Student: The target is a bacterial SPASM domain-containing protein, and the binder is a nanobody.

Target sequence: MVLGDPATEYPSLYRHSNLLDHHPVSAVVPVRPGFLKAVKVAVSLDFAVRLDIGQPDPLLIEELLATLDFYLHQPSVGQPIEFFHGTLLGFYHDQPLSLWTVLGEEPQAVRFVADDGVESGYGRLATTDFAPTIEPMADFESLLDRVLATAQECRNCEFLHSCSGYFKWPLADYDCAGVKRVFGQVRTAALDLRRDIEAARA

Starting design: EVQLVESGGGLVQPGGSLRLSCTASGMFSGAIAMGWYRQAPGNQRELAATIFRGGFKIYADSVKGRFTISRDKNTVYLQMNSLKPEDTAVYYCHLSLFSSGSTSTSYWGQGTQVTVSS

A model of the two together, with the target as the first chain:
């Protein structure tokens, strides 16, 4: 189930909660101002959540950090909140999964259908009037190589293997300072949890 | 304060089955992980199984295929099948939650004895 404007559309989750009676259902929540309310309602109704993150500005980074705090401390009846869940497990196991995989947006593995019915392999890459210099790519490695050729920040980024350039697309000059704060808090939580679980062996 | 109440331990013959349960109660119940550790006499306490929010599960190699962990809100279950004498231990319920920011805090049950003996 996909929300448009989460601040105004979260009530639709109540109308569709009966879908959970038959199989697991995810709510796709766009990261836009006020989205935390939609996440809280989805969680209260036992939806899994997938965040459609984009390239958040500094105010959205603060709301995203508040959402992470909610995820870490909310009640135990839970479905995943992706971005956070898959990234946490990747750090926990010291086997990071690409954020493209975590969010189900790998170009060669996933097909996307826009609101007008047009199909693509690019998801968030297809949602902008992106410059024609971005050719359709056949595989993930070509996408990463292009990002690394143009974004020095990624070449020196401690989160490169978790992110795989996700936040440098479509605007390659996006400042990753905010999303690095989010990755850092998820990593701290994962490592502290791993230490706690392993230390309990004493 | 979180309290953990365990049940389901006992004496069973080799090849038998037991089902452990543990309910977390108290002021806060939002555990990120719940699970079971065990400690045989003279040994270190070791993880048997844990289940994360969202259903991801971790098993010790020694119990894979024989033990099944499950969770319903604040209650965690351990179904132990094909029990062996080496499964004899005190089984402790364990709960991890994030108490502040990214810092995890552990809570422990009092333990329940499982004895596998002919």
């Amino acid at each position: 189930m996909v929300l448009g404007d989460p601040a105004t559309e979260y009530p639709s989750l109540y109308r569709h909660s009966n879908l959970l009676d038959h199989h697991p259902v995810s709510a796709v929540v766009p990261v836009r101002p006020g989205f935390l309310k939609a996440v809280k309602v989805a969680v209260s109704l036992d939806f899994a959540v997938r965040l459609d993150i984009g390239q958040p500005d500094p105010l959205l980074i603060e709301e995203l950090l508040a959402t992470l705090d909610f995820y870490l401390h909310q009640p135990s009846v839970g479905q995943p909140i992706e971005f956070f869940h898959g990234t946490l497990l990747g750090f926990y196991h010291d086997q990071p999964l690409s954020l493209w995989t975590v969010l189900g947006e790998e170009p060669q593995a996933v097909r996307f259908v826009a609101d007008d019915g047009v199909e693509s392999g690019y998801g968030r890459l297809a949602t902008t009037d992106f410059a024609p210099t971005i050719e359709p790519m056949a595989d993930f490695e070509s996408l990463l190589d292009r990002v690394l050729a143009t974004a020095q920040e990624c070449r020196n980024c401690e989160f490169l293997h978790s992110c795989s350039g996700y936040f440098k697309w479509p605007l390659a000059d996006y400042d990753c300072a905010g999303v690095k704060r989010v990755f850092g808090q998820v990593r701290t939580a994962a490592l502290d949890l791993r230490r706690d679980i392993e230390a309990a062996r004493a | 304060e979180v309290q953990l109440v365990e049940s389901g331990g006992g004496l069973v013959q080799p090849g038998g089955s037991l089902r452990l349960s543990c309910t977390a109660s108290g002021m806060f119940s939002g555990a990120i992980a719940m699970g079971w550790y065990r400690q045989a006499p003279g040994n270190q306490r070791e993880l048997a199984a844990t289940i994360f929010r969202g259903g991801f599960k971790i098993y010790a190699d020694s119990v894979k295929g024989r033990f099944t962990i499950s969770r319903d809100k604040n209650t965690v279950y351990l179904q132990m099948n094909s029990l062996k004498p080496e499964d004899t231990a005190v089984y402790y319920c364990h709960l991890s939650l994030f108490s502040s920011g990214s810092t995890s805090t552990s809570y422990w049950g009092q333990g329940t004895q499982v004895t596998v003996s002919s």

How does it sit?

Tutor: Numbering runs sequentially along each chain, without an antibody scheme. The binder's CDR3 lies along the target helix bearing Ala189, Asp192, Leu193 and Asp196, hydrogen-bonding to the aspartates. Framework residues Tyr37, Arg45 and Trp108 hold that helix's far end, around Ala200. CDR2 covers the target's Leu89, Tyr92 and His93 and reaches the loop around Gly78, while Ile32 in CDR1 rests on Leu193. All structures and binding effects here are computed, not measured.

Student: What does S102T in CDR3 do?

Tutor: It is predicted to bind better and becomes the incumbent, the best design so far. Ser102 hydrogen-bonds to the backbone of the target's Gln185. Threonine trades that bond for packing against Gln185 and still touches Thr188 and Ala189, so its extra methyl probably suits this surface.

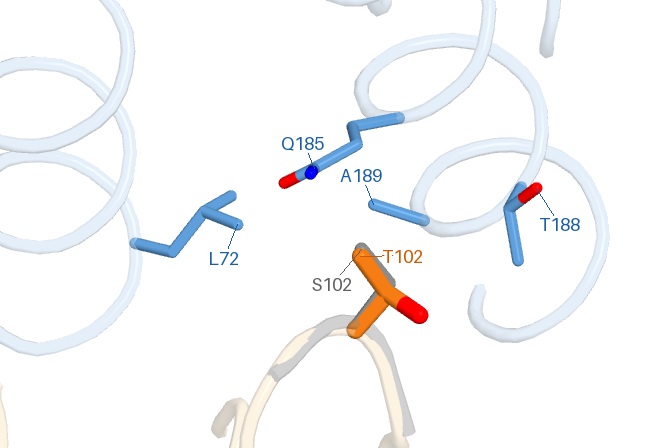
S102T is shown with the old side chain gray, the new one orange, and target residues Gln185, Thr188 and Ala189 blue. Throughout, dashed lines are the polar contacts of just the one model drawn; a bond that most other predictions lack is treated as absent in the text.

Student: And S104T, in the same loop?

Tutor: A predicted gain, and it is carried forward. Thr104 gives up serine's hydrogen bond to the target's Asp196 but adds bonds to the side chain and backbone of Asp192, still packing on Leu193. The branched side chain may hold its hydroxyl in a better position.

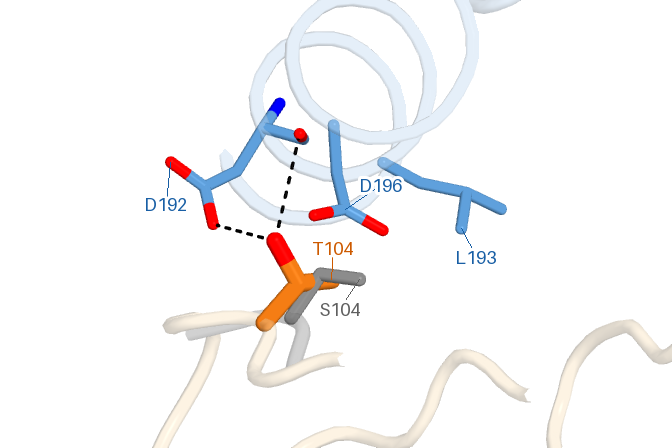
S104T is shown with target residues Asp192, Leu193 and Asp196.

Student: What about S96G, earlier in CDR3?

Tutor: That variant is predicted to bind much worse. Glycine has no hydroxyl to offer the target's Asp196, and the binder's Thr104 also loses some bonding to Asp192. Added flexibility may unsettle the loop.

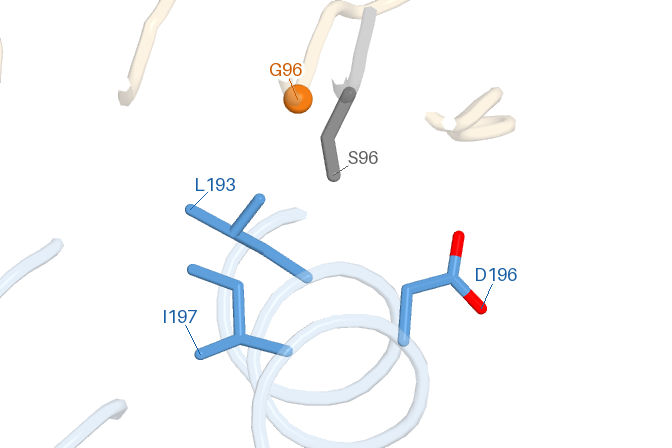
S96G is shown with target residues Leu193, Asp196 and Ile197.

Student: How does A33L in CDR1 fare?

Tutor: It brings a large predicted loss. Ala33 only grazes the target's Ile197, whereas leucine packs against Ile197 and Leu193. However, the binder's Ile32, Tyr37 and Phe52 lose contacts with those same residues, suggesting that leucine crowds out its neighbours.

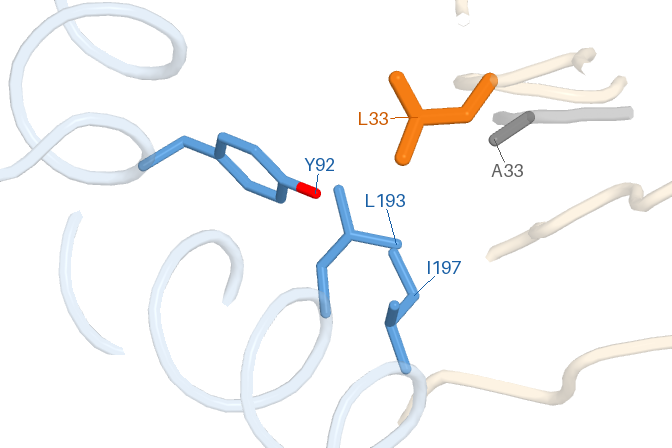
A33L is shown with target residues Tyr92, Leu193 and Ile197.

Student: Suppose CDR1 takes S29G and A33R together?

Tutor: The pair is predicted to bind worse. Gly29 lacks serine's packing on the target's His73. Arg33 reaches Ile197, while the binder's Phe52 loses Ile197 and Ile58 loses Tyr92. That fits crowding at position 33, though either mutation could be responsible.

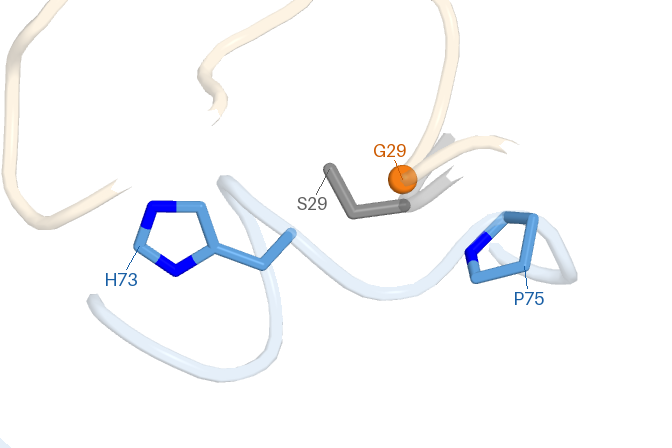
S29G is shown with target residues His73 and Pro75.

Student: What happens with S96E?

Tutor: The predicted loss is large. Glutamate packs on the target's Leu193 and Asp196, but replaces a hydrogen bond to Asp196 with a nearby negative charge, which probably repels it. The binder's Thr104 also shifts some bonding from Asp192 to Asp196.

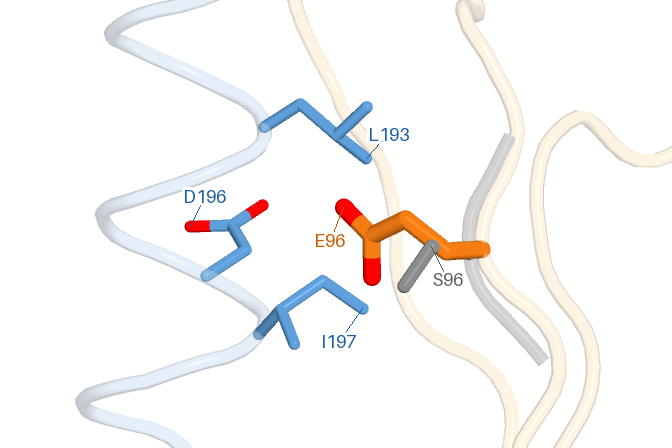
S96E is shown with target residues Leu193, Asp196 and Ile197.

Student: And F28Y in CDR1 with F98M in CDR3?

Tutor: Together they are predicted to bind much worse. Tyr28 loses a faint contact with the target's Pro75, and the binder's Ser29 leaves His73. Met98 keeps phenylalanine's contacts with Leu72 and Ala189 and adds His73. A flexible chain may fill that space less well than a ring, but the mutations aren't separated.

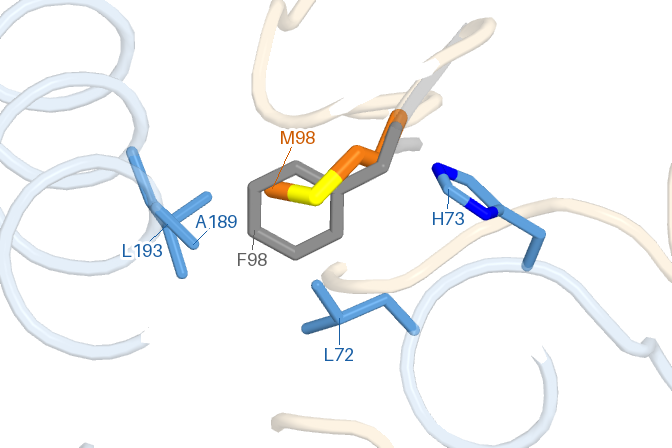
F98M is shown with target residues Leu72, His73 and Ala189.

Student: What about F98Y alone?

Tutor: Predicted binding is about the same, so the incumbent stays. Tyrosine preserves the ring's packing on the target's Leu72 and Ala189. Its hydroxyl bonds to the Ala189 backbone, perhaps only repaying the cost of leaving water.

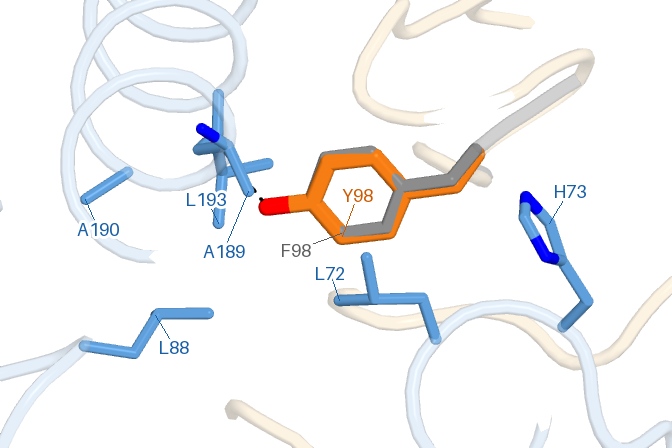
F98Y is shown with target residues Leu72, Ala189 and Leu193.

Student: How do H94Y and T103A, both in CDR3, turn out?

Tutor: They give a large predicted loss. His94 brushes the target's Asp196 and Ala200, while the bigger tyrosine presses on Ile197. Position 103 hardly touches Asp192 either way, yet neighbouring Thr104 loses some bonding to it. Either mutation might shift the loop.

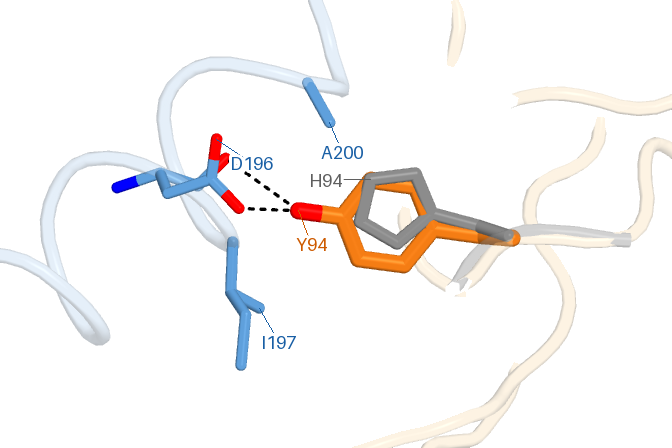
H94Y is shown with target residues Asp196, Ile197 and Ala200.

Student: And F98L?

Tutor: It is predicted to bind much worse. No reliable pose emerges, so leucine's contacts are unknown. Since tyrosine is tolerated, the target's Leu72 and Ala189 seem to favor an aromatic ring over hydrophobicity alone.

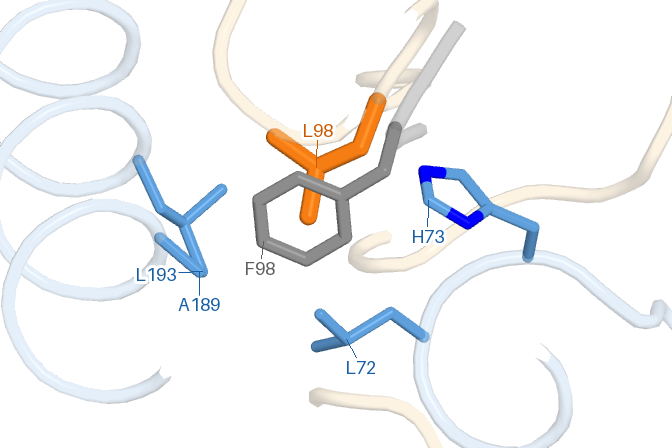
F98L is shown with target residues Leu72, Ala189 and Leu193.

Student: What do F28I and I32F do in CDR1?

Tutor: This variant is predicted to bind better and becomes the incumbent. Ile32 packs only on the target's Leu193, whereas phenylalanine also reaches Tyr71 and Leu88, bridging helices. Ile28 loses the faint Pro75 contact and makes no steady replacement. The ring filling a hydrophobic patch is the likelier explanation, though neither mutation is isolated.

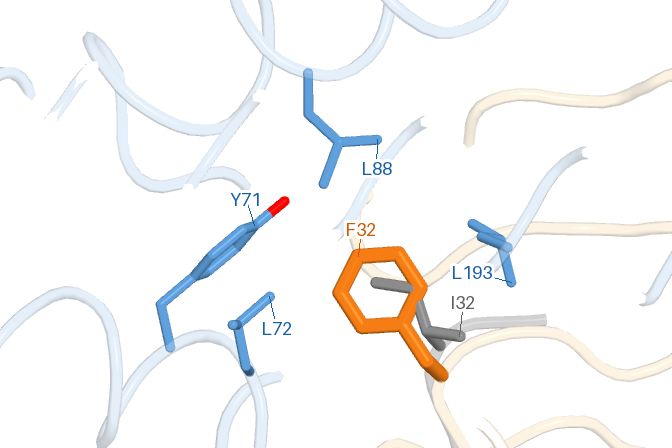
I32F is shown with target residues Tyr71, Leu88 and Leu193.

Student: What about A31L in CDR1 with I58E in CDR2?

Tutor: The result is a predicted gain, and both are kept. Glu58 swaps isoleucine's packing on the target's Tyr92 for a hydrogen bond to His93. Leu31 skims the loop around Ser76, where alanine had no steady contact, and the binder's Ile28 and Gly30 form backbone bonds to Ser76 and Gln74, respectively. CDR1 may be better seated, but the credit can't be divided.

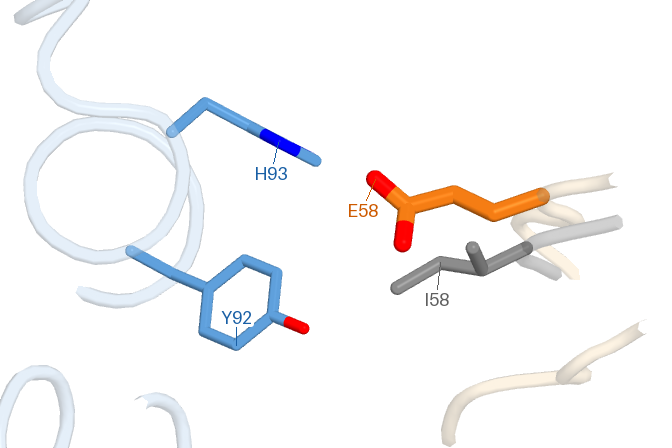
I58E is shown with target residues Tyr92 and His93.

Student: And S99L with T104F in CDR3?

Tutor: Predicted binding is much worse. Position 99 just grazes the target's His73 with either residue. Phe104 extends its packing to Ala189 but lacks the hydroxyl that bonded to Asp192, and the binder's Ile28 loses its bond to Ser76. A bulky ring probably suits this acidic stretch poorly, though Leu99 may contribute.

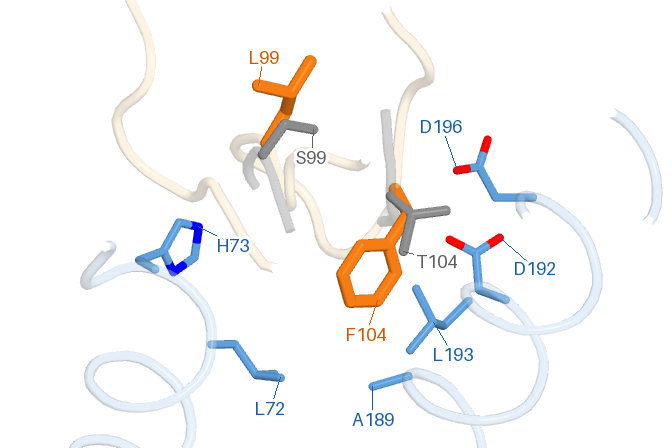
T104F and S99L are shown with target residues His73, Ala189, Asp192 and Asp196.

Student: How does E58Q fare alongside T103A?

Tutor: There is essentially no predicted change, and the incumbent stands. Gln58 loses the bond to the target's His93, Ala103 stays peripheral, and Thr104 again loses some bonding to Asp192. Those particular bonds therefore look dispensable. This also casts suspicion on H94Y in the earlier pairing with T103A, although the background differs.

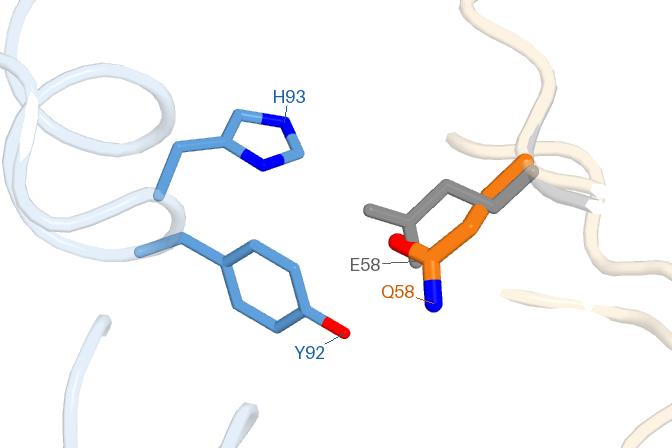
E58Q is shown with target residues Tyr92 and His93.

Student: What if CDR2 takes F52Y and R53Y?

Tutor: That variant is predicted to bind much worse. Tyr52 hydrogen-bonds to the target's Tyr92 but loses phenylalanine's packing on Leu193 and Ile197. Tyr53 lies against the Val77 to Gln79 loop and bonds to its backbone, without arginine's bonds to His85 and the Tyr71 backbone. Either trade could be costly.

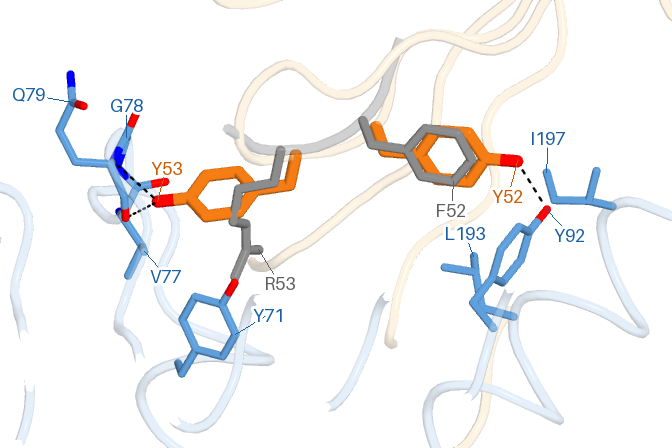
R53Y and F52Y are shown with target residues Tyr71, Gln79, Tyr92 and Ile197.

Student: And G54W in CDR2 with T104Y in CDR3?

Tutor: They produce a large predicted loss, with no dependable pose to inspect. In the incumbent, Gly54 lies close to the target's Pro80 and His85, and Thr104 nestles against Asp192. Either site may lack room for a large ring.

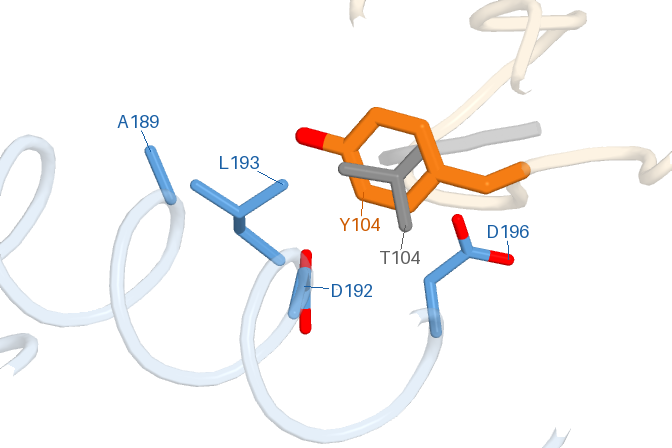
T104Y is shown with target residues Asp192, Leu193 and Asp196.

Student: What does R53A do by itself?

Tutor: It is predicted to bind much worse. Alanine touches only the target's Val77, giving up the Tyr71 backbone bond and contacts with Gly78, Gln79 and His85. The binder's Ile28 also loses Ser76. Arginine's long, hydrogen-donating side chain appears to anchor this region.

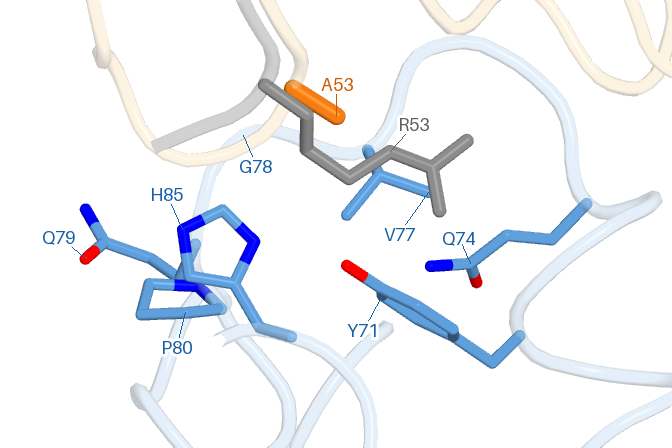
R53A is shown with target residues Tyr71, Val77, Gly78, Gln79 and His85.

Student: And F32T in CDR1 with T105H in CDR3?

Tutor: The pair gives a large predicted loss. Small, polar Thr32 loses all of phenylalanine's packing on the target's Tyr71, Leu88 and Leu193, while position 105 only brushes Asp196 before and after. The vacated patch is the probable cause, though His105 isn't ruled out.

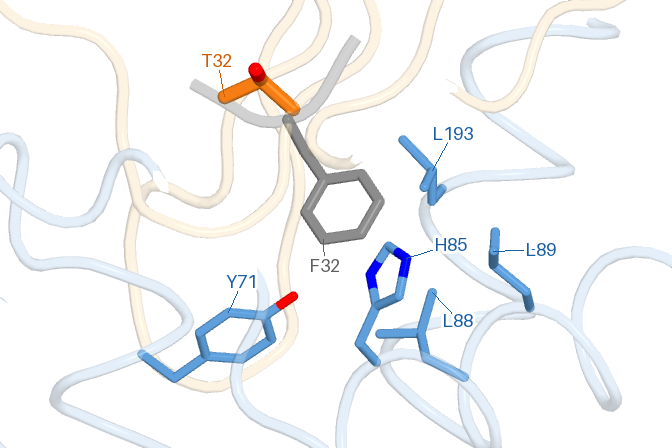
F32T is shown with target residues Tyr71, Leu88 and Leu193.

Student: Which design comes out best overall?

Tutor: The one carrying F28I, A31L, I32F, I58E, S102T and S104T. It is predicted to bind much better than the start, with a confidently modelled interface.

Final design: EVQLVESGGGLVQPGGSLRLSCTASGMISGLFAMGWYRQAPGNQRELAATIFRGGFKEYADSVKGRFTISRDKNTVYLQMNSLKPEDTAVYYCHLSLFSSGTTTTSYWGQGTQVTVSS

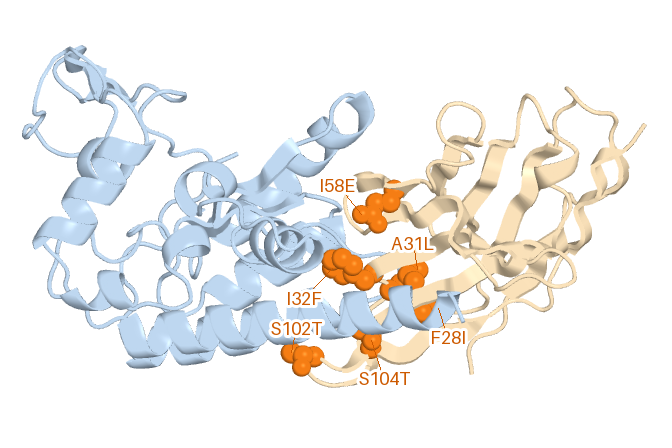
The whole final complex is shown with the target pale blue, the binder pale orange, and side chains that differ from the start as orange spheres.

Student: So what does this target want from a binder?

Tutor: The predictions favor aromatic rings on its hydrophobic patches: the binder's Phe32 against Tyr71, Leu88 and Leu193, Phe52 against Tyr92 and Ile197, and phenylalanine or tyrosine at 98 against Leu72 and Ala189. Along the acidic helix they favor small hydroxyl side chains, with Ser96 facing Asp196, Thr104 facing Asp192, and Thr102 packing near Gln185. Arg53 and the CDR1 backbone engage the target's Tyr71 to Gln79 stretch, while position 58 appears more forgiving.

They disfavor bulk at binder position 33, glycine or a negative charge at 96, leucine at 98 and trimming Arg53. Large rings at 54, 94 and 104 are also suspect, though seen only in paired mutations. Extra contacts seem to help only when the existing anchors stay in place.